# Nanobody mutations against the Paenibacillus peptidase ImmA

The target was the Zn-dependent peptidase ImmA (M78 family) from Paenibacillus, possibly a single domain of it.

Target sequence: MQTIVDKLIRKYRTFCPFQIAKGLGIKIIFEDLGESTKGIFYTKFRQKYIVINNQLSHEWQRLICAHELGHNILHAGTNRFFIDDHTFLISGKYERQANIFAVMLLTSIGTIEQGESISSYFSRIEVPKEMVIYYKGAFN

Starting nanobody, numbered sequentially along the chain: EVQLVESGGGVVQPGGSLRLSCVASRIPFSRKGMAWYRQTPGNQRDWLATIFSRGGTSYADSVKGRFTVSRDNAKNTVYLQMNSLRPEDTALYYCRDGVLDYWGQGTLVTVSS

Computed backbone of the complex, before any changes:
Amino acid sequence: MQTIVDKLIRKYRTFCPFQIAKGLGIKIIFEDLGESTKGIFYTKFRQKYIVINNQLSHEWQRLICAHELGHNILHAGTNRFFIDDHTFLISGKYERQANIFAVMLLTSIGTIEQGESISSYFSRIEVPKEMVIYYKGAFN
Amino acid sequence: EVQLVESGGGVVQPGGSLRLSCVASRIPFSRKGMAWYRQTPGNQRDWLATIFSRGGTSYADSVKGRFTVSRDNAKNTVYLQMNSLRPEDTALYYCRDGVLDYWGQGTLVTVSS
């Protein structure tokens, strides 16, 4: 997974998930999605979309963009099976993989300094603290 | 209409310094991270530095220790202090927020003797 993330950063010369998504031809839309939905990824007529809830903070919007980008990269073929496969509707695995991808992308912009906790690092680079459990040391 | 206006570019000798400015309008500047990029002819724009809304910073290895990003939220401005400039720093420099689909016109920095 880190190799895939590193290739994207090298190709698009940025750590910004919005820039990477746009480089992949994905359209980003901000809309009010209510209080429960943070974002949606979908494809319509060969155009890929990430819709991000405009009620979220900027740091959550960045994370959601990176999360939905993870689905585009890791789960493109699986999303087609999700539509047509009646037995494949129950996987927290795909959401977990997308979260790991998102945290890997966003944390690659820097490194933890001596004496700095993971939580302090996340605060400094404005990744939501709730996502610390997806940091590389937690799921290797 | 969000606008990002870069300024402060110019011609400088190797080893010199410049301070670039980027003024943002019509965005909630204090709540957004801002970044600097540069572009040489025939290449994509390269990320250089980010300053997050709460003041945290990160730098590309090629500029770490020579460039410093800072912000003044009262003026909706982000700065790039460039020290120890080299001929390979010659480029068109852009600022950007993390969400916008637009680039400004950029400001040209030329480092030559």

All structures and changes in binding reported here were predicted, not measured.

## Trial 1: G33R + G56P

G33R + G56P was likely to be highly detrimental to binding relative to the parent sequence. G33 in CDR1 had made no steady contact, and G56 in CDR2 had only grazed target R124. The variant could not be docked reliably, so any role for arginine's bulk or proline's rigidity remained conjecture.

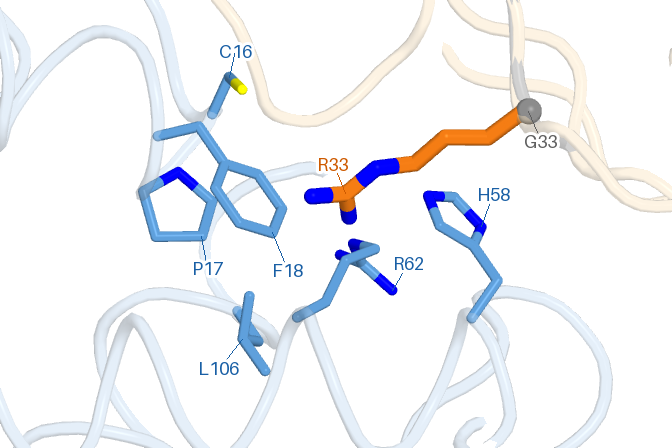
G33R overlaid on the parent pose near target F18, H58 and R62, with the old side chain gray, the new one orange and target residues blue. These views use one predicted model apiece and draw its polar contacts as dashes; the discussion ignores those that don't recur across predictions.

## Trial 2: S53K + D101E

The S53K + D101E variant was a much worse predicted binder than the parent sequence. S53 in CDR2 had hydrogen-bonded to target E126, and D101 in CDR3 had formed a salt bridge with target K22. Both new charges looked complementary, but no dependable pose emerged, perhaps because a longer side chain did not fit.

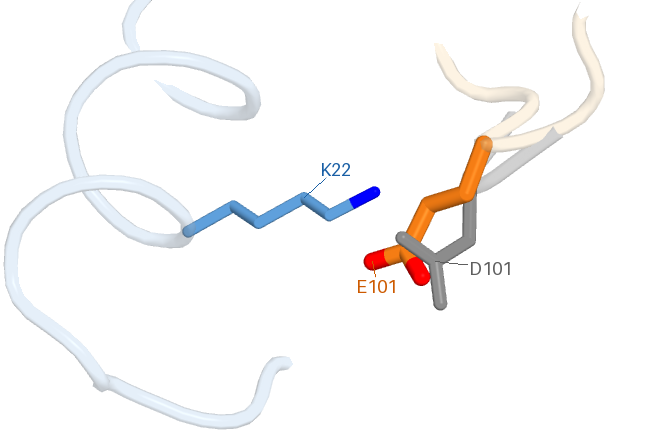
D101E beside target K22.

## Trial 3: R54L + D101L

According to the prediction, R54L + D101L bound far worse than the parent sequence. R54 in CDR2 had formed salt bridges with target E59 and E126 and a hydrogen bond to the target S123 backbone. Leucine could replace neither these nor the salt bridge from D101 to target K22, which may explain why the variant's placement was uncertain.

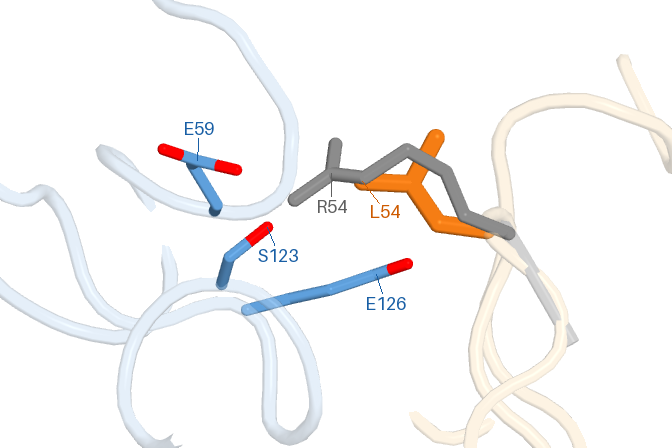
R54L overlaid on the parent pose near target E59, S123 and E126.

## Trial 4: T50Y + S58Y

T50Y + S58Y was expected to weaken binding greatly. Both CDR2 residues had rested against target I109, with S58 also hydrogen-bonding to its backbone. The modelled complex was unreliable, leaving open whether one tyrosine or the pair was responsible.

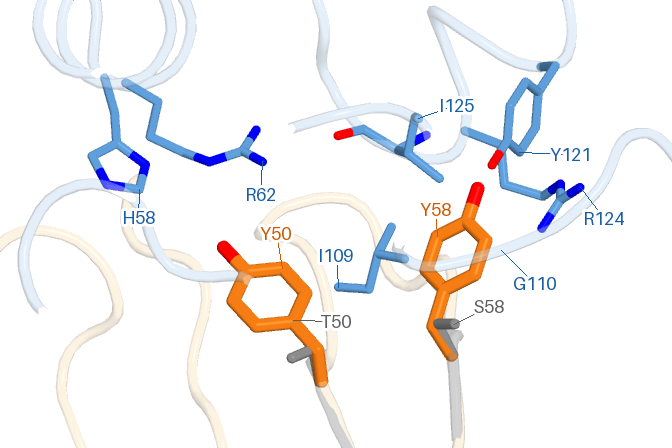
T50Y and S58Y overlaid on the parent pose near target I109, Y121, R124 and I125.

## Trial 5: F52I + R54G

F52I + R54G gave a far poorer predicted binder than the parent sequence. The F52 ring in CDR2 had lain against target I109, I125 and E126. The mutations removed both that ring and the charge at position 54, and no clear binding orientation was found.

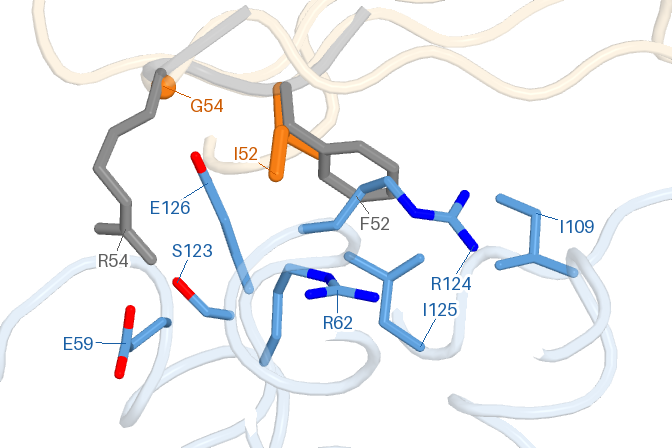
F52I and R54G overlaid on the parent pose near target E59, I109, I125 and E126.

## Trial 6: S53D + L100I

The S53D + L100I variant was computed to bind much worse than the parent sequence, and its pose was doubtful. Aspartate replaced a hydrogen-bond partner of target E126 with a potentially repulsive charge. L100 in CDR3 had reached target K22 through its backbone, which a branched isoleucine might also have disturbed.

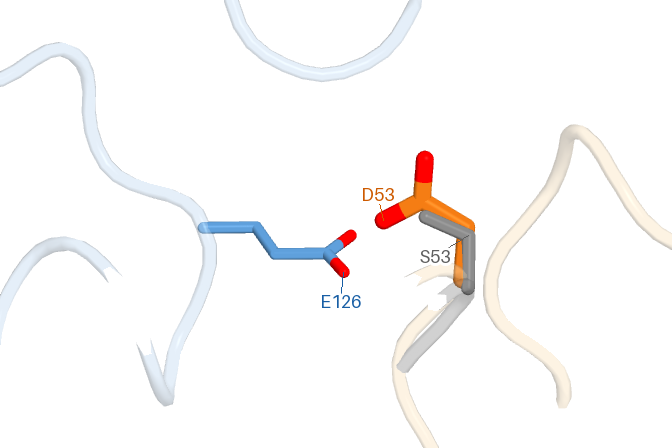
S53D overlaid on the parent pose beside target E126.

## Trial 7: R54T

R54T was likely to be very harmful to binding. This mutation alone left the nanobody without a reliable pose. Like leucine and glycine, threonine lacked the length and charge to bridge target E59 and E126, suggesting that arginine anchored CDR2.

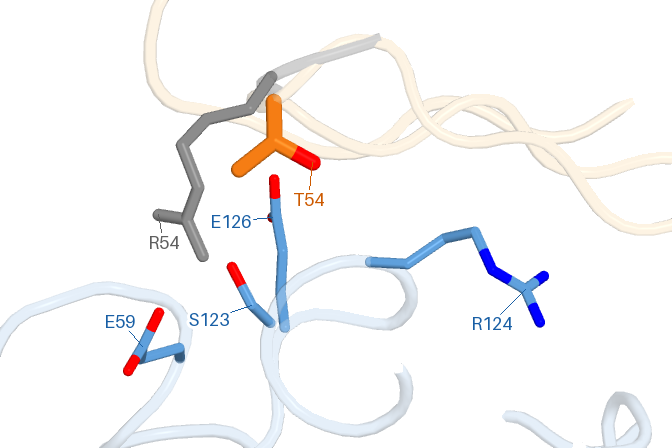
R54T overlaid on the parent pose near target E59, S123, R124 and E126.

## Trial 8: G33K + G98E

The G33K + G98E variant was a far weaker predicted binder than the parent sequence. G98 in CDR3 had only brushed target C16 and F18, and the new contacts could not be established. As in trial 1, a long, basic residue occupied position 33, but its effect could not be separated from the accompanying mutation.

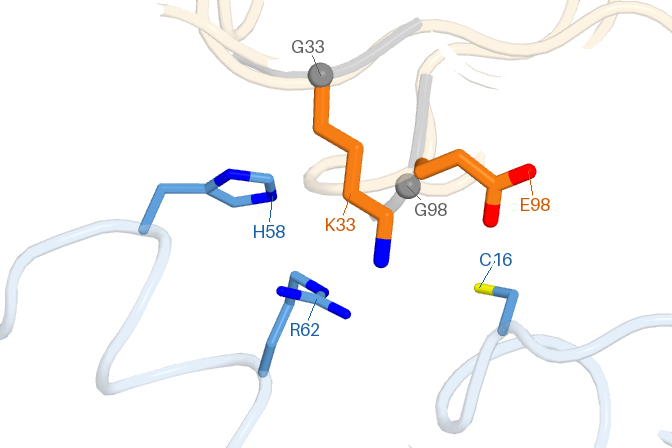
G33K and G98E overlaid on the parent pose near target C16, H58 and R62.

## Trial 9: G98D

According to the prediction, G98D bound better than the parent sequence. Where glycine had made little contact, aspartate packed against target C16, F18 and H58, hydrogen-bonded to H58 and formed a salt bridge with R62. A short acidic side chain apparently suited this partly basic site. G98D was carried forward.

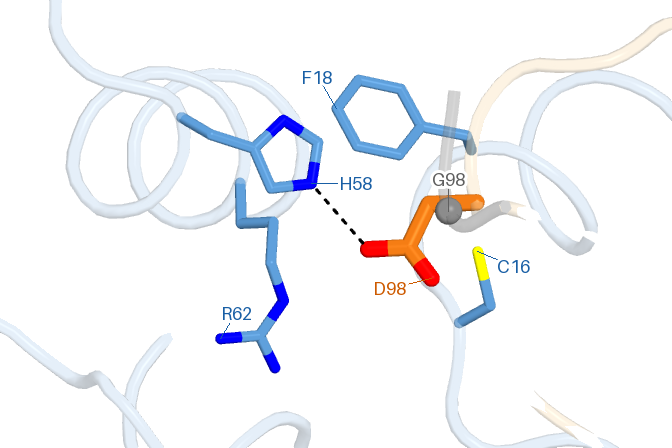
G98D among target C16, F18, H58 and R62.

## Trial 10: F52L

F52L was expected to be strongly detrimental relative to the new parent sequence. Leucine still touched target I109, I125 and E126, so local contacts did not explain the result. Elsewhere, binder Y37 and R96 lost contact with target Q19 and binder W47 with target I109, while the D98 backbone gained a hydrogen bond to Q19. The phenylalanine ring may have helped seat the wider interface.

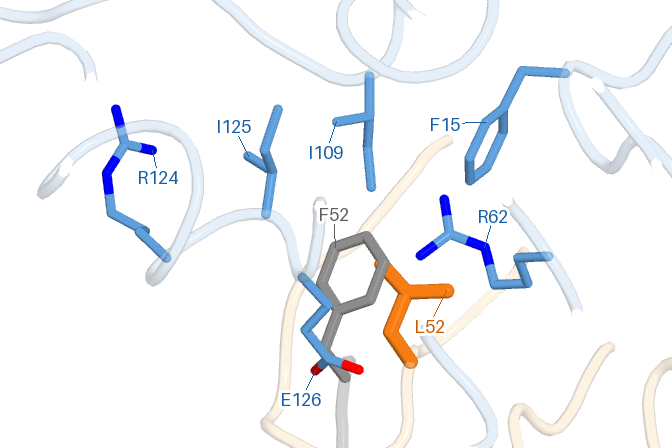
F52L near target I109, I125 and E126.

## Trial 11: S58F + L100G

The S58F + L100G variant was a better predicted binder than the parent sequence. F58 gave up serine's hydrogen bond to target I109 but spread across target I109, G110, Y121, R124 and I125, a largely nonpolar surface suited to a ring. L100 had no steady contact in this parent, whereas the G100 backbone hydrogen-bonded to target Q19 and K22, perhaps through added flexibility.

Binder D98 gained a backbone hydrogen bond to target Q19 but lost its C16 contact and R62 salt bridge, and binder Y37 lost its hydrogen bond to Q19. Both mutations were kept, with their separate contributions unresolved.

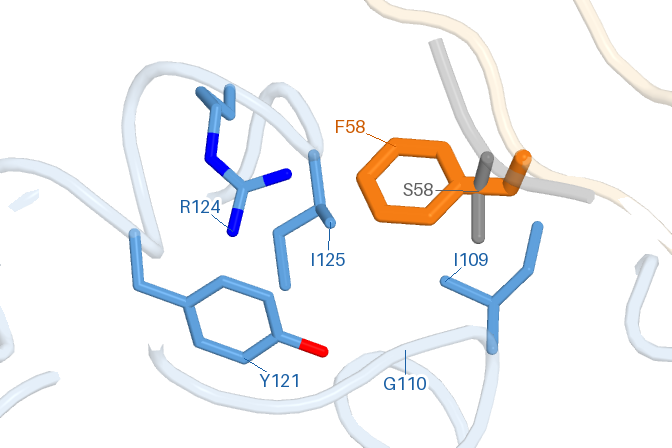
S58F against target I109, G110, Y121, R124 and I125.

## Trial 12: F52Y + D97W

F52Y + D97W was computed to bind worse than the parent sequence. Y52 retained phenylalanine's contacts with target R62, I109, I125 and E126, while W97 in CDR3, like the aspartate, scarcely reached target Q19. Binder K32 gained a hydrogen bond to target H58. These contacts did not account for the decline.

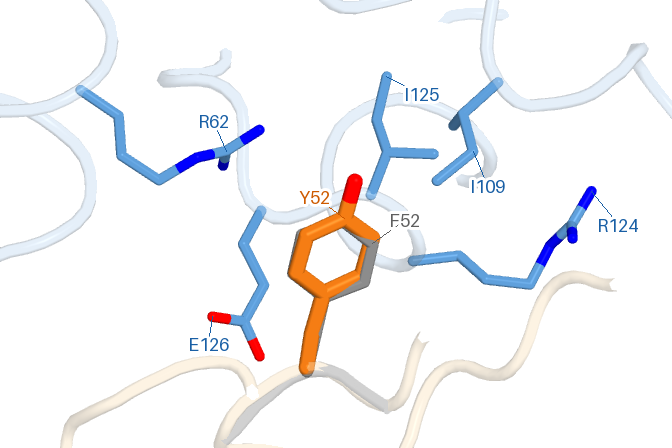
F52Y near target R62, I109, I125 and E126.

## Trial 13: D97N + D98F

D97N + D98F was likely to impair binding severely. N97 remained peripheral to target Q19. F98 packed against target C16, F18 and R62 but lacked aspartate's hydrogen bonds to H58 and Q19, and binder G100 lost its bond to target K22. The added packing apparently did not compensate for the lost polar contacts, although D97N may also have contributed.

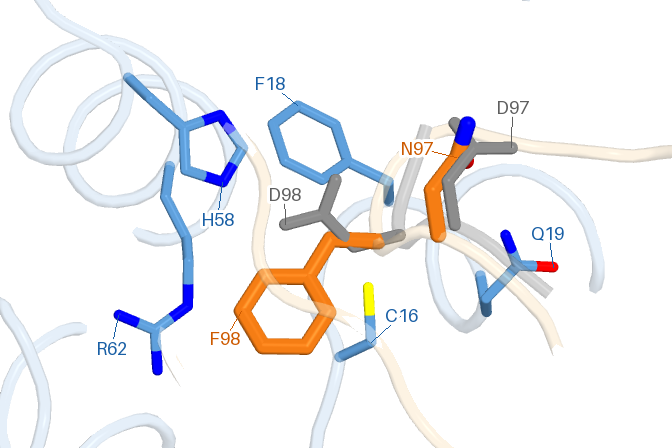
D97N and D98F near target C16, F18, Q19, H58 and R62.

## Trial 14: K32Y + G56S

K32Y + G56S gave a stronger predicted binder than the parent sequence. In CDR1, Y32 packed against target H58, which lysine had only skimmed. S56 turned glycine's marginal contact with target R124 into packing and a hydrogen bond to that residue's backbone. Either new contact could have helped, and both mutations were retained.

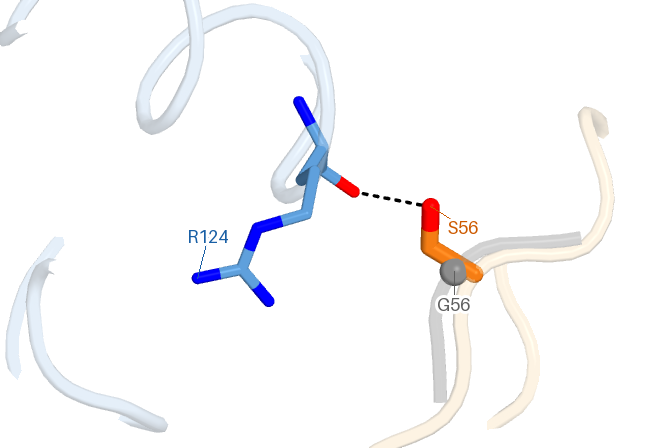
G56S beside target R124.

## Trial 15: T50Y

According to the prediction, T50Y bound worse than the parent sequence. Tyrosine, like threonine, packed only against target I109. Binder D98 regained contact with target C16, and binder R96 no longer sat near the like charge of target K22, neither of which explained the loss. Together with trial 4, this suggested that position 50 accommodated a large ring poorly.

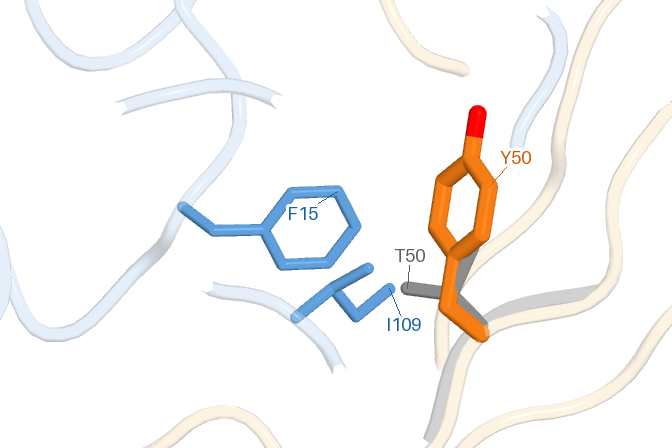
T50Y near target F15 and I109.

## Final design

The best design came from trial 14 and carried K32Y + G56S + S58F + G98D + L100G. It had a confidently modelled interface and was predicted to bind far better than the starting nanobody.

Final sequence: EVQLVESGGGVVQPGGSLRLSCVASRIPFSRYGMAWYRQTPGNQRDWLATIFSRGSTFYADSVKGRFTVSRDNAKNTVYLQMNSLRPEDTALYYCRDDVGDYWGQGTLVTVSS

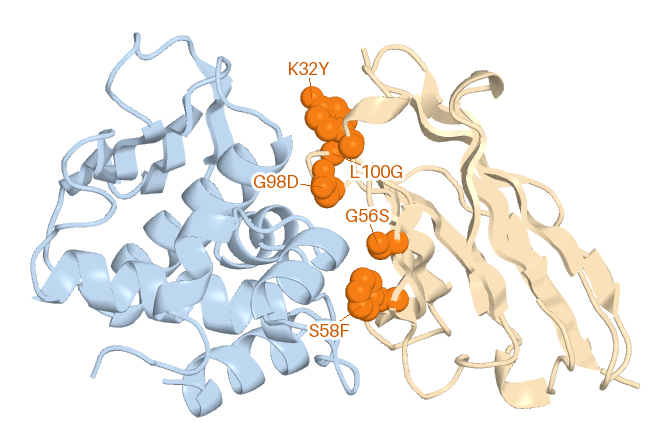
The final complex, with the target pale blue, the binder pale orange and side chains that differ from the start as orange spheres.

## What the target wants from a binder

In CDR2, the predictions favored phenylalanine at position 52 against target I109 and I125, and arginine at 54 beside target E59 and E126. They also favored small polar residues at 50 and 53, with S53 hydrogen-bonding to target E126. As parts of paired mutations, F58 extended the nonpolar contact and S56 engaged target R124.

In CDR3, they favored aspartate at 98 beside target F18 and H58. The best design also reached target Q19 and K22 through the G100 backbone and held K22 in a salt bridge with D101. Y32 in CDR1 covered target H58. Framework residues Y37, Q44, D46 and W47 contacted target R13 through F15 but were never varied.

The clearest changes to avoid were R54T, F52L and T50Y, each unfavorable alone in the predictions. Long basic residues at 33, proline at 56, charges at 53, glutamate or phenylalanine at 98 and replacements of D97 or D101 warranted caution, though they appeared only in paired mutations.